Researcher: The target is a bacterial protein containing a polymerase nucleotidyl transferase domain, and the binder is an antibody Fv.

Target sequence: MSIPATHILKIRPICAKYGVRSLAIFGSTARGEASSDSDVDMLVTFSRPVSFLTLVALERELTEMLGREVDLQTEAALSPYLRDRILKDRQVVYAA

Starting antibody: VH: QVQLVQSGAEVKKPGASVKVSCKASGYIITKYALNWMRQAPGQGLEWMGWIERYTVEITYADKFQGRVTFTLDTSISTAYMELSRLRSDDTAVYYCARNTGLERLPPKYWGQGTLVTVSS VL: DVVMTQSPLSLPVTLGQPASISCRSSQSLLNSEGTSMLHWYLQKPGQSPQLLIYLASLRESGVPDRFSGSGSGTDFTLKISRVEAEDVGVYYCMQRSQGLPTFGQGTKLEIK

Predicted complex (target, then binder):
Amino acid sequence: MSIPATHILKIRPICAKYGVRSLAIFGSTARGEASSDSDVDMLVTFSRPVSFLTLVALERELTEMLGREVDLQTEAALSPYLRDRILKDRQVVYAA
Amino acid sequence: QVQLVQSGAEVKKPGASVKVSCKASGYIITKYALNWMRQAPGQGLEWMGWIERYTVEITYADKFQGRVTFTLDTSISTAYMELSRLRSDDTAVYYCARNTGLERLPPKYWGQGTLVTVSS
Amino acid sequence: DVVMTQSPLSLPVTLGQPASISCRSSQSLLNSEGTSMLHWYLQKPGQSPQLLIYLASLRESGVPDRFSGSGSGTDFTLKISRVEAEDVGVYYCMQRSQGLPTFGQGTKLEIK
């Protein structure tokens, strides 16, 4: 199951508000294998370093807009065990 | 819907061991850190340790080091906490609790708790 | 270990009146960006703990706005503007700033 195109359009103003450089989905949602109630894995990069509170605020807004729990990750926090697969599987949904 | 369902209450004698299970549904159990806490009757919560997301590296609180073992069976989405050489002051409700993806946030999803009573 | 001290430990309140619970930590809970890593749980009778407030002042989803958190560094307050019957239980503060996560001793809120 992937993210509907209508939701992707709603992601853009949220990303602009928080200074997002890129936002991508990955994991089972990116592969179309997610169940309807699974969380959505997202990889975010920013134009400038951001605080932990900014990450929390962004995750809260994305979750609210999608109606599904968002698991927001940065490259620095990305598990080295999953890095290669995430970079190959990802679908970019926003780029500044 | 994320849910953590724990095994039922147990009565043990001093010196025995207990193994509490925590079955996860609604997510892949290795995707988020899983904590173990306990609460003695009429007392507050005490953190026992956790299993980290993805790597499944285990951290035990110093107080329990050498007596507690966390294990994970991913094939049945179940985590286990085993506490050995039980004492009467190990009588408590034991909880598993899952973190969110932003790991510095507190655990959000809690099991229903498992009462372990240690009496002679 | 970071010691978390709550007061009062027992809090009888009349329905509809405000309640206030204090939590003090033995060390600053500020992260490097000035965010207080302090959280509040409610454990209703016979239930497991539920998250109310995180990062000192953010309400978890579904938590009524009569609950508010404030404070920074070492001194924190949870307020309930109008206590309702469903608010009965034990309130815990919890830190996840440094070392092992630790909890306060709990504050038992009861209706008079």

What is the site like?

Modeller: It has a hydrophobic helical patch around target F52, L55 and V56, an acidic region including D39, D41, E69 and D71, and further hydrophobic surface at F26, L78, L82 and I86. Numbering is sequential along each chain. All structures and outcomes here are computed predictions, untested by experiment.

Researcher: True or false: heavy-chain L105F would outperform the starting baseline.

Modeller: False, it is predicted to bind far worse. The leucine rests against target F52 and V56, whereas the phenylalanine design has no reliably placed complex. The ring may fit poorly, but there are no contacts to show why.

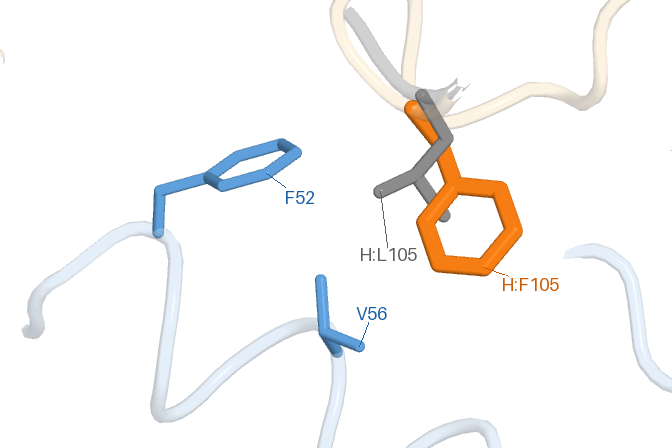
Heavy-chain L105F beside target F52 and V56, with the old side chain gray, the new one orange and target residues blue. Each close-up shows one of several predicted models, with close polar atoms joined by dashes; the text counts only contacts that most of the models share.

Researcher: What's the likely effect of heavy-chain T55D and R104M with light-chain L100T?

Modeller: Likely a loss in binding. Methionine meets target F52 as arginine does, and the other two positions make no lasting contact. Elsewhere, polar contacts rearrange, with heavy-chain K31 and Y32 both releasing target D39. No single mutation can be blamed.

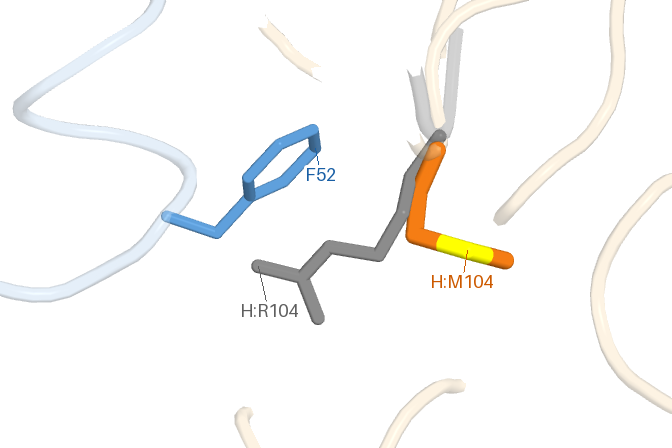
Heavy-chain R104M beside target F52.

Researcher: Is heavy-chain R104Q with light-chain S61Y a gain or a loss, in your view?

Modeller: Seemingly a gain in predicted binding, and this design becomes the baseline. Glutamine keeps the contact with target F52. Where serine has no stable partner, tyrosine lies against target T63 and E69 and hydrogen-bonds to the G67 backbone. That added reach plausibly helps, although the two mutations come together.

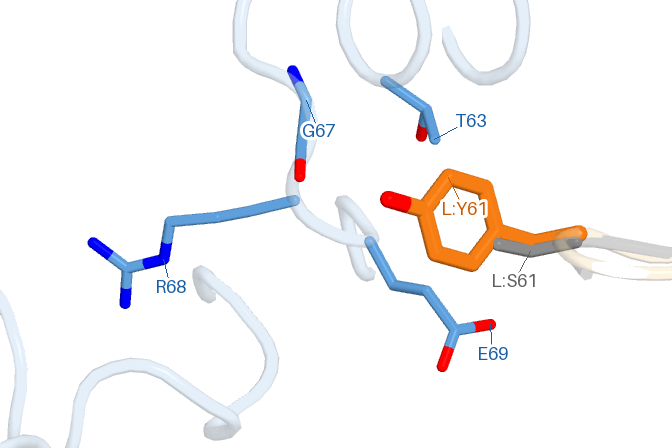
Light-chain S61Y near target T63, G67, R68 and E69, with the old binder superimposed on the new pose.

Researcher: True or false: light-chain L58F would outperform this baseline.

Modeller: False, the two are predicted to tie, so leucine stays. Phenylalanine keeps leucine's contact with target R60 and adds L53, but the extra hydrophobic contact brings no evident benefit.

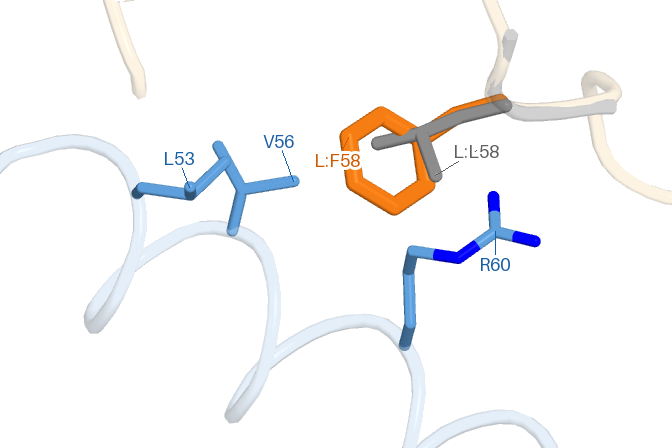
Light-chain L58F with target L53, V56 and R60.

Researcher: What should I expect from heavy-chain Y32F with light-chain L58Y?

Modeller: Weaker predicted binding. Removing the heavy-chain Y32 hydroxyl eliminates hydrogen bonds to target D41, D71 and Q73, leaving only the ring against D71. The light-chain tyrosine retains target R60 and adds V56. The lost hydrogen bonds are a plausible cause, but neither mutation is isolated.

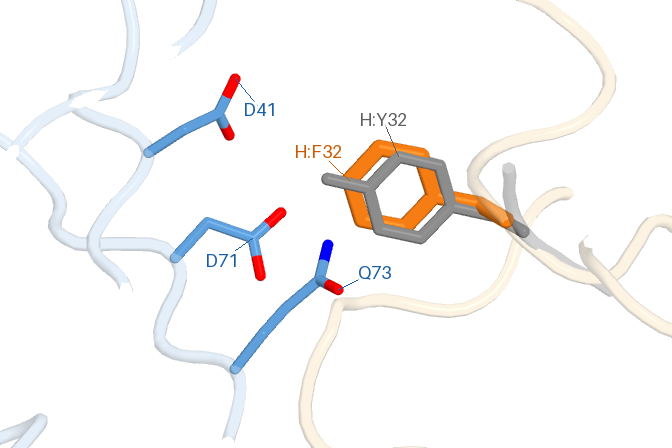
Heavy-chain Y32F with target D41, D71 and Q73.

Researcher: Do heavy-chain K31R, T100Y and Y109R amount to a gain or a loss?

Modeller: Seemingly neither; the prediction is a wash. Heavy-chain R31 trades lysine's salt bridge with target D41 for contact with I86 and a backbone hydrogen bond to Q73. Heavy-chain R109 replaces a hydrogen bond to target D39 with salt bridges to D39 and E69, while heavy-chain Y100 only grazes the surface. Hydrogen bonds to target D71 disappear elsewhere, perhaps offsetting the additions. The baseline stands.

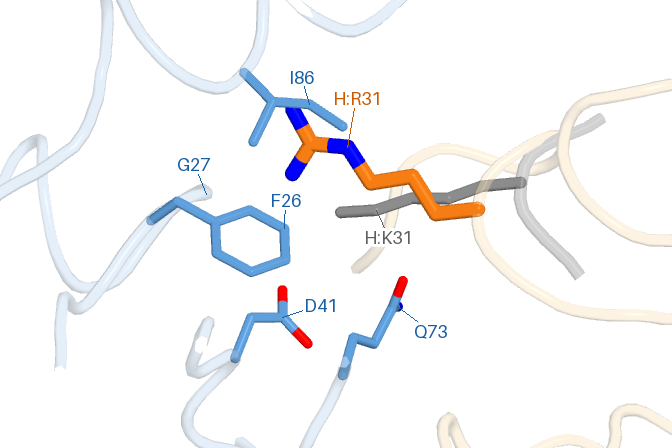
Heavy-chain K31R among target F26, D41, Q73 and I86.

Researcher: True or false: heavy-chain Q104F with light-chain Y61S would beat the baseline.

Modeller: False, it is expected to underperform. Phenylalanine extends from target F52 to L55 and V56, but serine gives up tyrosine's hold on T63 and G67 and merely brushes E69. The broader hydrophobic contact apparently cannot make up for that.

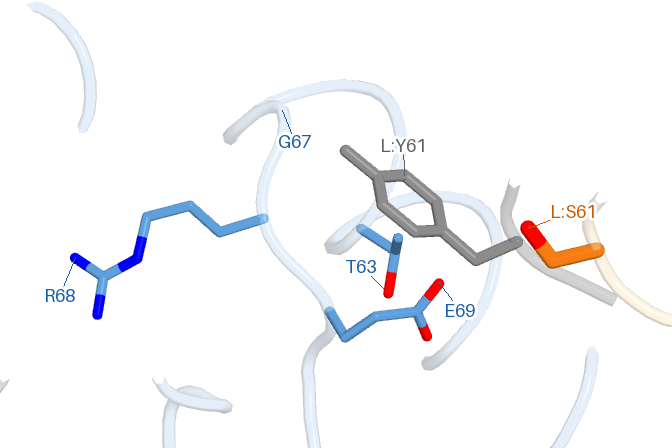
Light-chain Y61S with target T63, G67, R68 and E69.

Researcher: What's the likely effect of heavy-chain L105G with light-chain E33D and Y61S?

Modeller: A large predicted loss, with no dependable pose. Glycine removes a side chain that touches target F52, aspartate shortens one that hydrogen-bonds to the F52 backbone, and serine removes the ring against T63 and E69. Any of these could contribute.

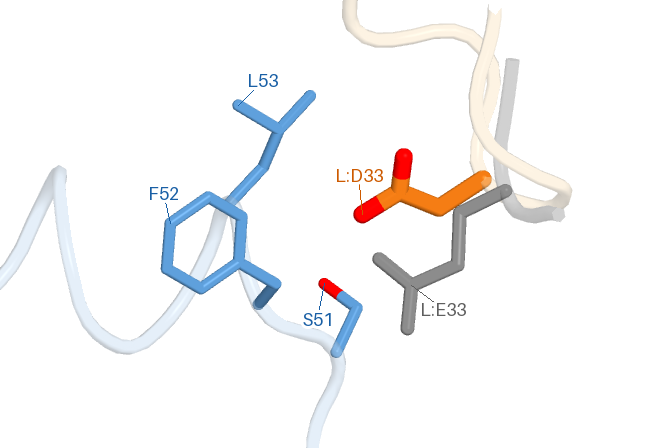
Light-chain E33D near target S51, F52 and L53, with the variant superimposed on the earlier design's pose.

Researcher: Is light-chain E33D alone a gain or a loss?

Modeller: Seemingly a large loss in modelled binding. Like glutamate, aspartate touches target S51 and hydrogen-bonds to the F52 backbone, so local contacts do not explain it. The heavy chain loses contacts with target F26, Q73 and L78, suggesting that the shorter side chain may keep its bond by shifting the antibody.

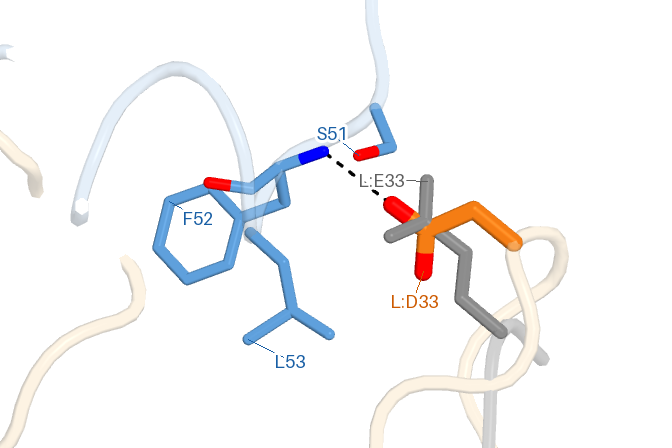
Light-chain E33D with target S51, F52 and L53.

Researcher: True or false: light-chain E60D would outperform the baseline.

Modeller: False, a tie is predicted. Either acid places a negative charge near target E69, so shortening the side chain presumably leaves the repulsion in place.

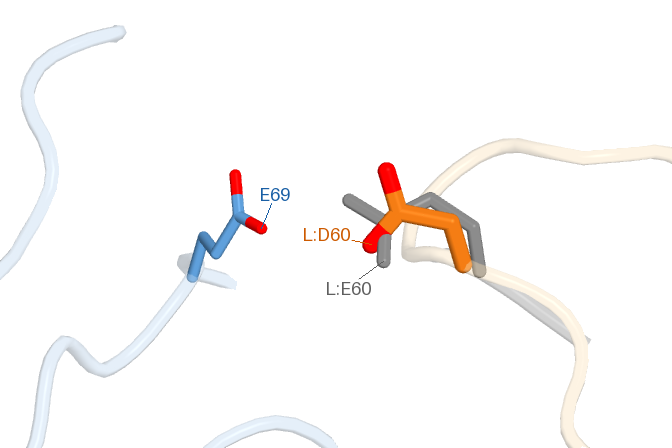
Light-chain E60D beside target E69.

Researcher: What's the likely effect of heavy-chain K31M and T100K with light-chain L100T?

Modeller: A predicted gain, and all three enter the baseline. Methionine gives up lysine's salt bridge to target D41, keeps F26, and adds the hydrophobic L78 and I86, plus a backbone hydrogen bond to Q73. Heavy-chain K100 forms a salt bridge with target E69, where threonine only skims D71. Light-chain position 100 has no steady contact either way. Both heavy-chain mutations suit their surroundings, but their contributions are not separated here.

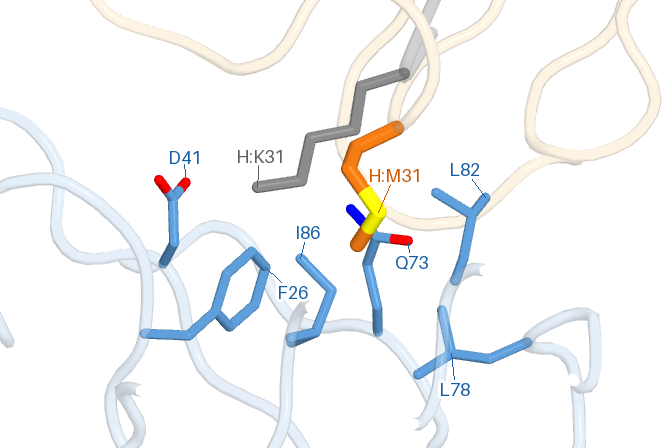
Heavy-chain K31M among target F26, D41, Q73, L78 and I86.

Researcher: Would you call heavy-chain Q104M with light-chain Y61S a gain or a loss?

Modeller: A loss, by the prediction. Methionine touches target F52 just as glutamine does. Serine hydrogen-bonds to target E69 but loses tyrosine's packing along T63, R68 and E69 and its bond to G67. This again suggests that the tyrosine matters.

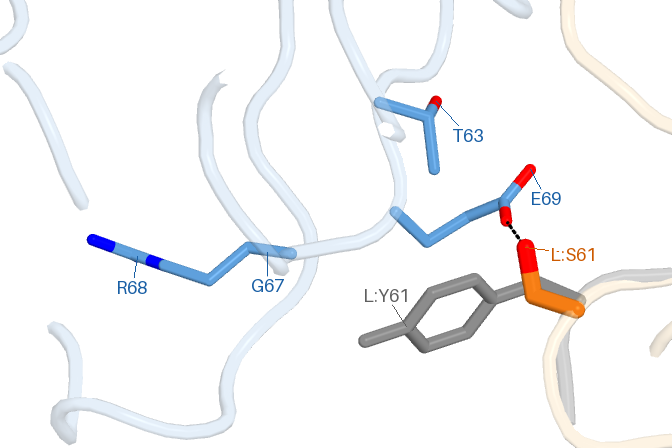
Light-chain Y61S near target T63, G67, R68 and E69.

Researcher: True or false: heavy-chain L105Y would beat the baseline.

Modeller: False, they are expected to tie, and leucine stays. Tyrosine keeps target F52, adds V56 and hydrogen-bonds to E59, while heavy-chain L102 loses its backbone bond to target L72. A ring can therefore fit here. The hydroxyl may explain why tyrosine fares better than phenylalanine, though the baselines also differ.

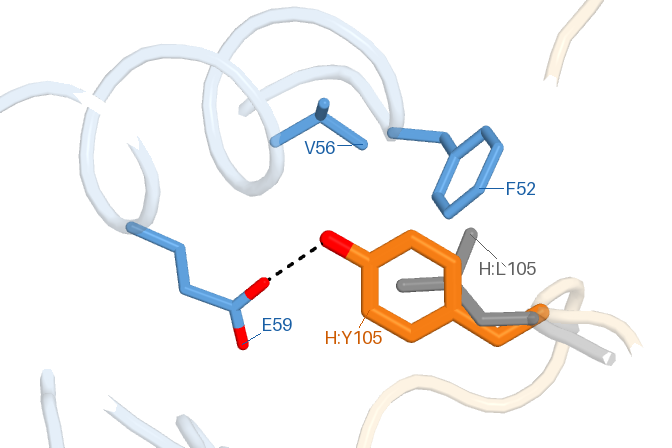
Heavy-chain L105Y with target F52, V56 and E59.

Researcher: What should I expect from heavy-chain K100N with light-chain E33T and L55K?

Modeller: A large drop in predicted binding, and no trustworthy pose. Asparagine removes the charge that pairs with target E69, threonine may be too short to reach the F52 backbone, and lysine puts a charge where leucine meets the hydrophobic F52 and V56. Their individual costs are unknown.

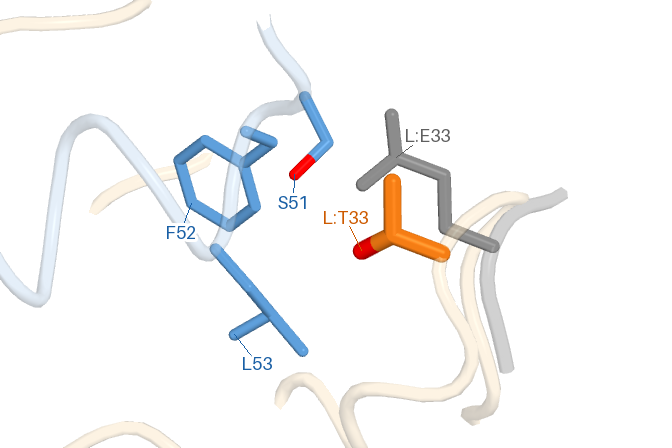
Light-chain E33T near target S51, F52 and L53, with the variant superimposed on the earlier design's pose.

Researcher: Is light-chain E60A a gain or a loss?

Modeller: Seemingly a gain in computed binding, and it joins the baseline. Alanine makes no lasting contact, but it removes the negative charge near target E69 that both glutamate and aspartate carry. Relief of repulsion is the likely reason. Contacts also shift elsewhere: heavy-chain K100 gains a salt bridge to target E59, while heavy-chain M31 lets go of target Q73 and L78.

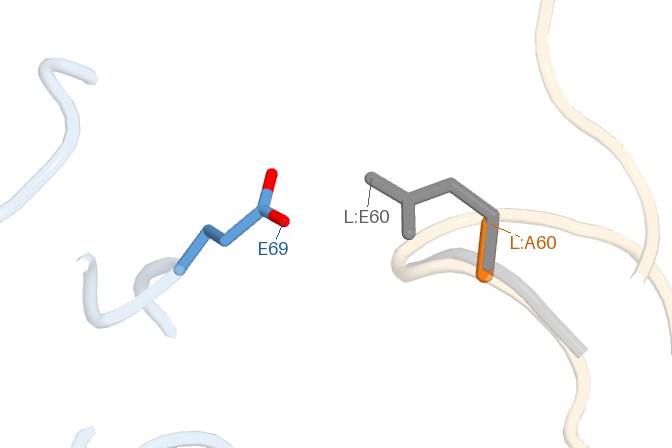
Light-chain E60A beside target E69.

Researcher: True or false: heavy-chain K100T would outperform this baseline.

Modeller: False, the prediction is a tie, so lysine stays. Threonine forfeits salt bridges to target E59 and E69 and hardly reaches D71. Those bridges seem to add little net benefit, perhaps because pairing charges means stripping water from them.

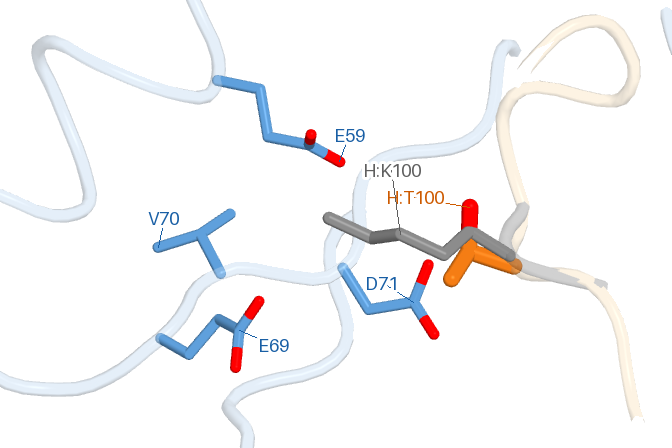
Heavy-chain K100T with target E59, E69 and D71.

Researcher: What's the likely effect of heavy-chain R98N and L102F with light-chain E33F?

Modeller: A large predicted loss. Asparagine drops arginine's salt bridge to target D71. Heavy-chain F102 gains target F52 but loses leucine's contacts with V56 and E59 and its backbone bond to L72. The light-chain phenylalanine cannot replace glutamate's hydrogen bond to target F52 and only grazes L53. With several anchors disturbed together, none takes sole blame.

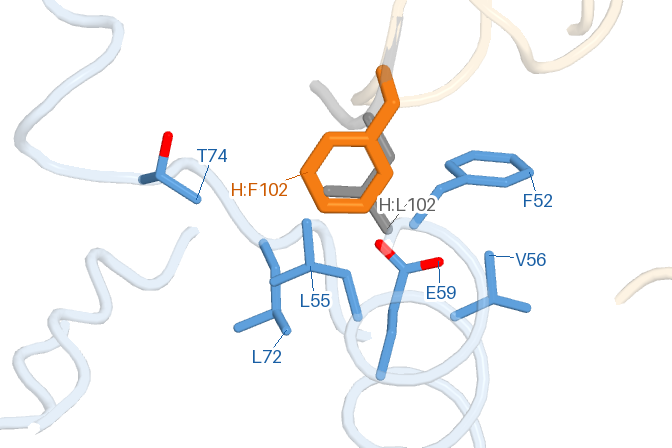
Heavy-chain L102F among target F52, L55, V56, E59 and L72.

Researcher: Is light-chain T35L a gain or a loss, in your view?

Modeller: Seemingly neither; predicted binding holds level, and threonine stays. Leucine keeps target L53 and adds F52, but light-chain M37 loses its own contact with target F52, so one may simply replace the other.

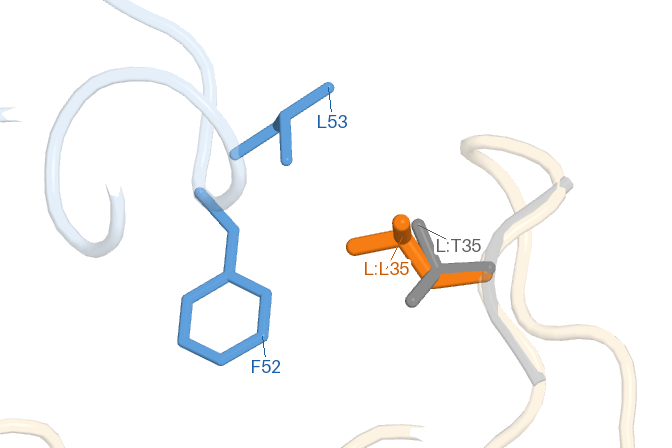
Light-chain T35L with target F52 and L53.

Researcher: Which design is best overall?

Modeller: The one carrying heavy-chain K31M, T100K and R104Q with light-chain E60A, S61Y and L100T. It is predicted to bind far better than the start, with a confidently modelled interface.

Final antibody: VH: QVQLVQSGAEVKKPGASVKVSCKASGYIITMYALNWMRQAPGQGLEWMGWIERYTVEITYADKFQGRVTFTLDTSISTAYMELSRLRSDDTAVYYCARNKGLEQLPPKYWGQGTLVTVSS VL: DVVMTQSPLSLPVTLGQPASISCRSSQSLLNSEGTSMLHWYLQKPGQSPQLLIYLASLRAYGVPDRFSGSGSGTDFTLKISRVEAEDVGVYYCMQRSQGTPTFGQGTKLEIK

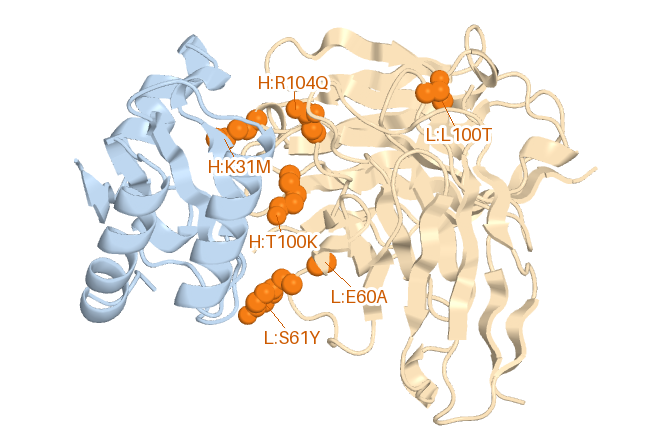
The whole final complex, with the target pale blue, the antibody pale orange and side chains that differ from the start as orange spheres.

Researcher: What does this target want from a binder?

Modeller: The predictions favor hydrophobic cover over the helix bearing target F52 and V56, supplied by heavy-chain L102 and L105 and light-chain L55. Beside it, they favor glutamate at light-chain 33, bonded to the target F52 backbone, where even aspartate does far worse. Near target E69, they favor a small, uncharged residue at light-chain 60.

Combined mutations suggest, less directly, tyrosine at light-chain 61 along the target G67 loop, methionine at heavy-chain 31 against target F26 and I86, and keeping heavy-chain Y32 and R98 by the acidic region.

They argue against an acid at light-chain 60, phenylalanine at heavy-chain 105, and possibly glycine there or a charge at light-chain 55. Extra contacts alone are not enough: larger hydrophobic residues at light-chain 35 or 58, like the salt bridges from heavy-chain 100, leave predicted binding about the same.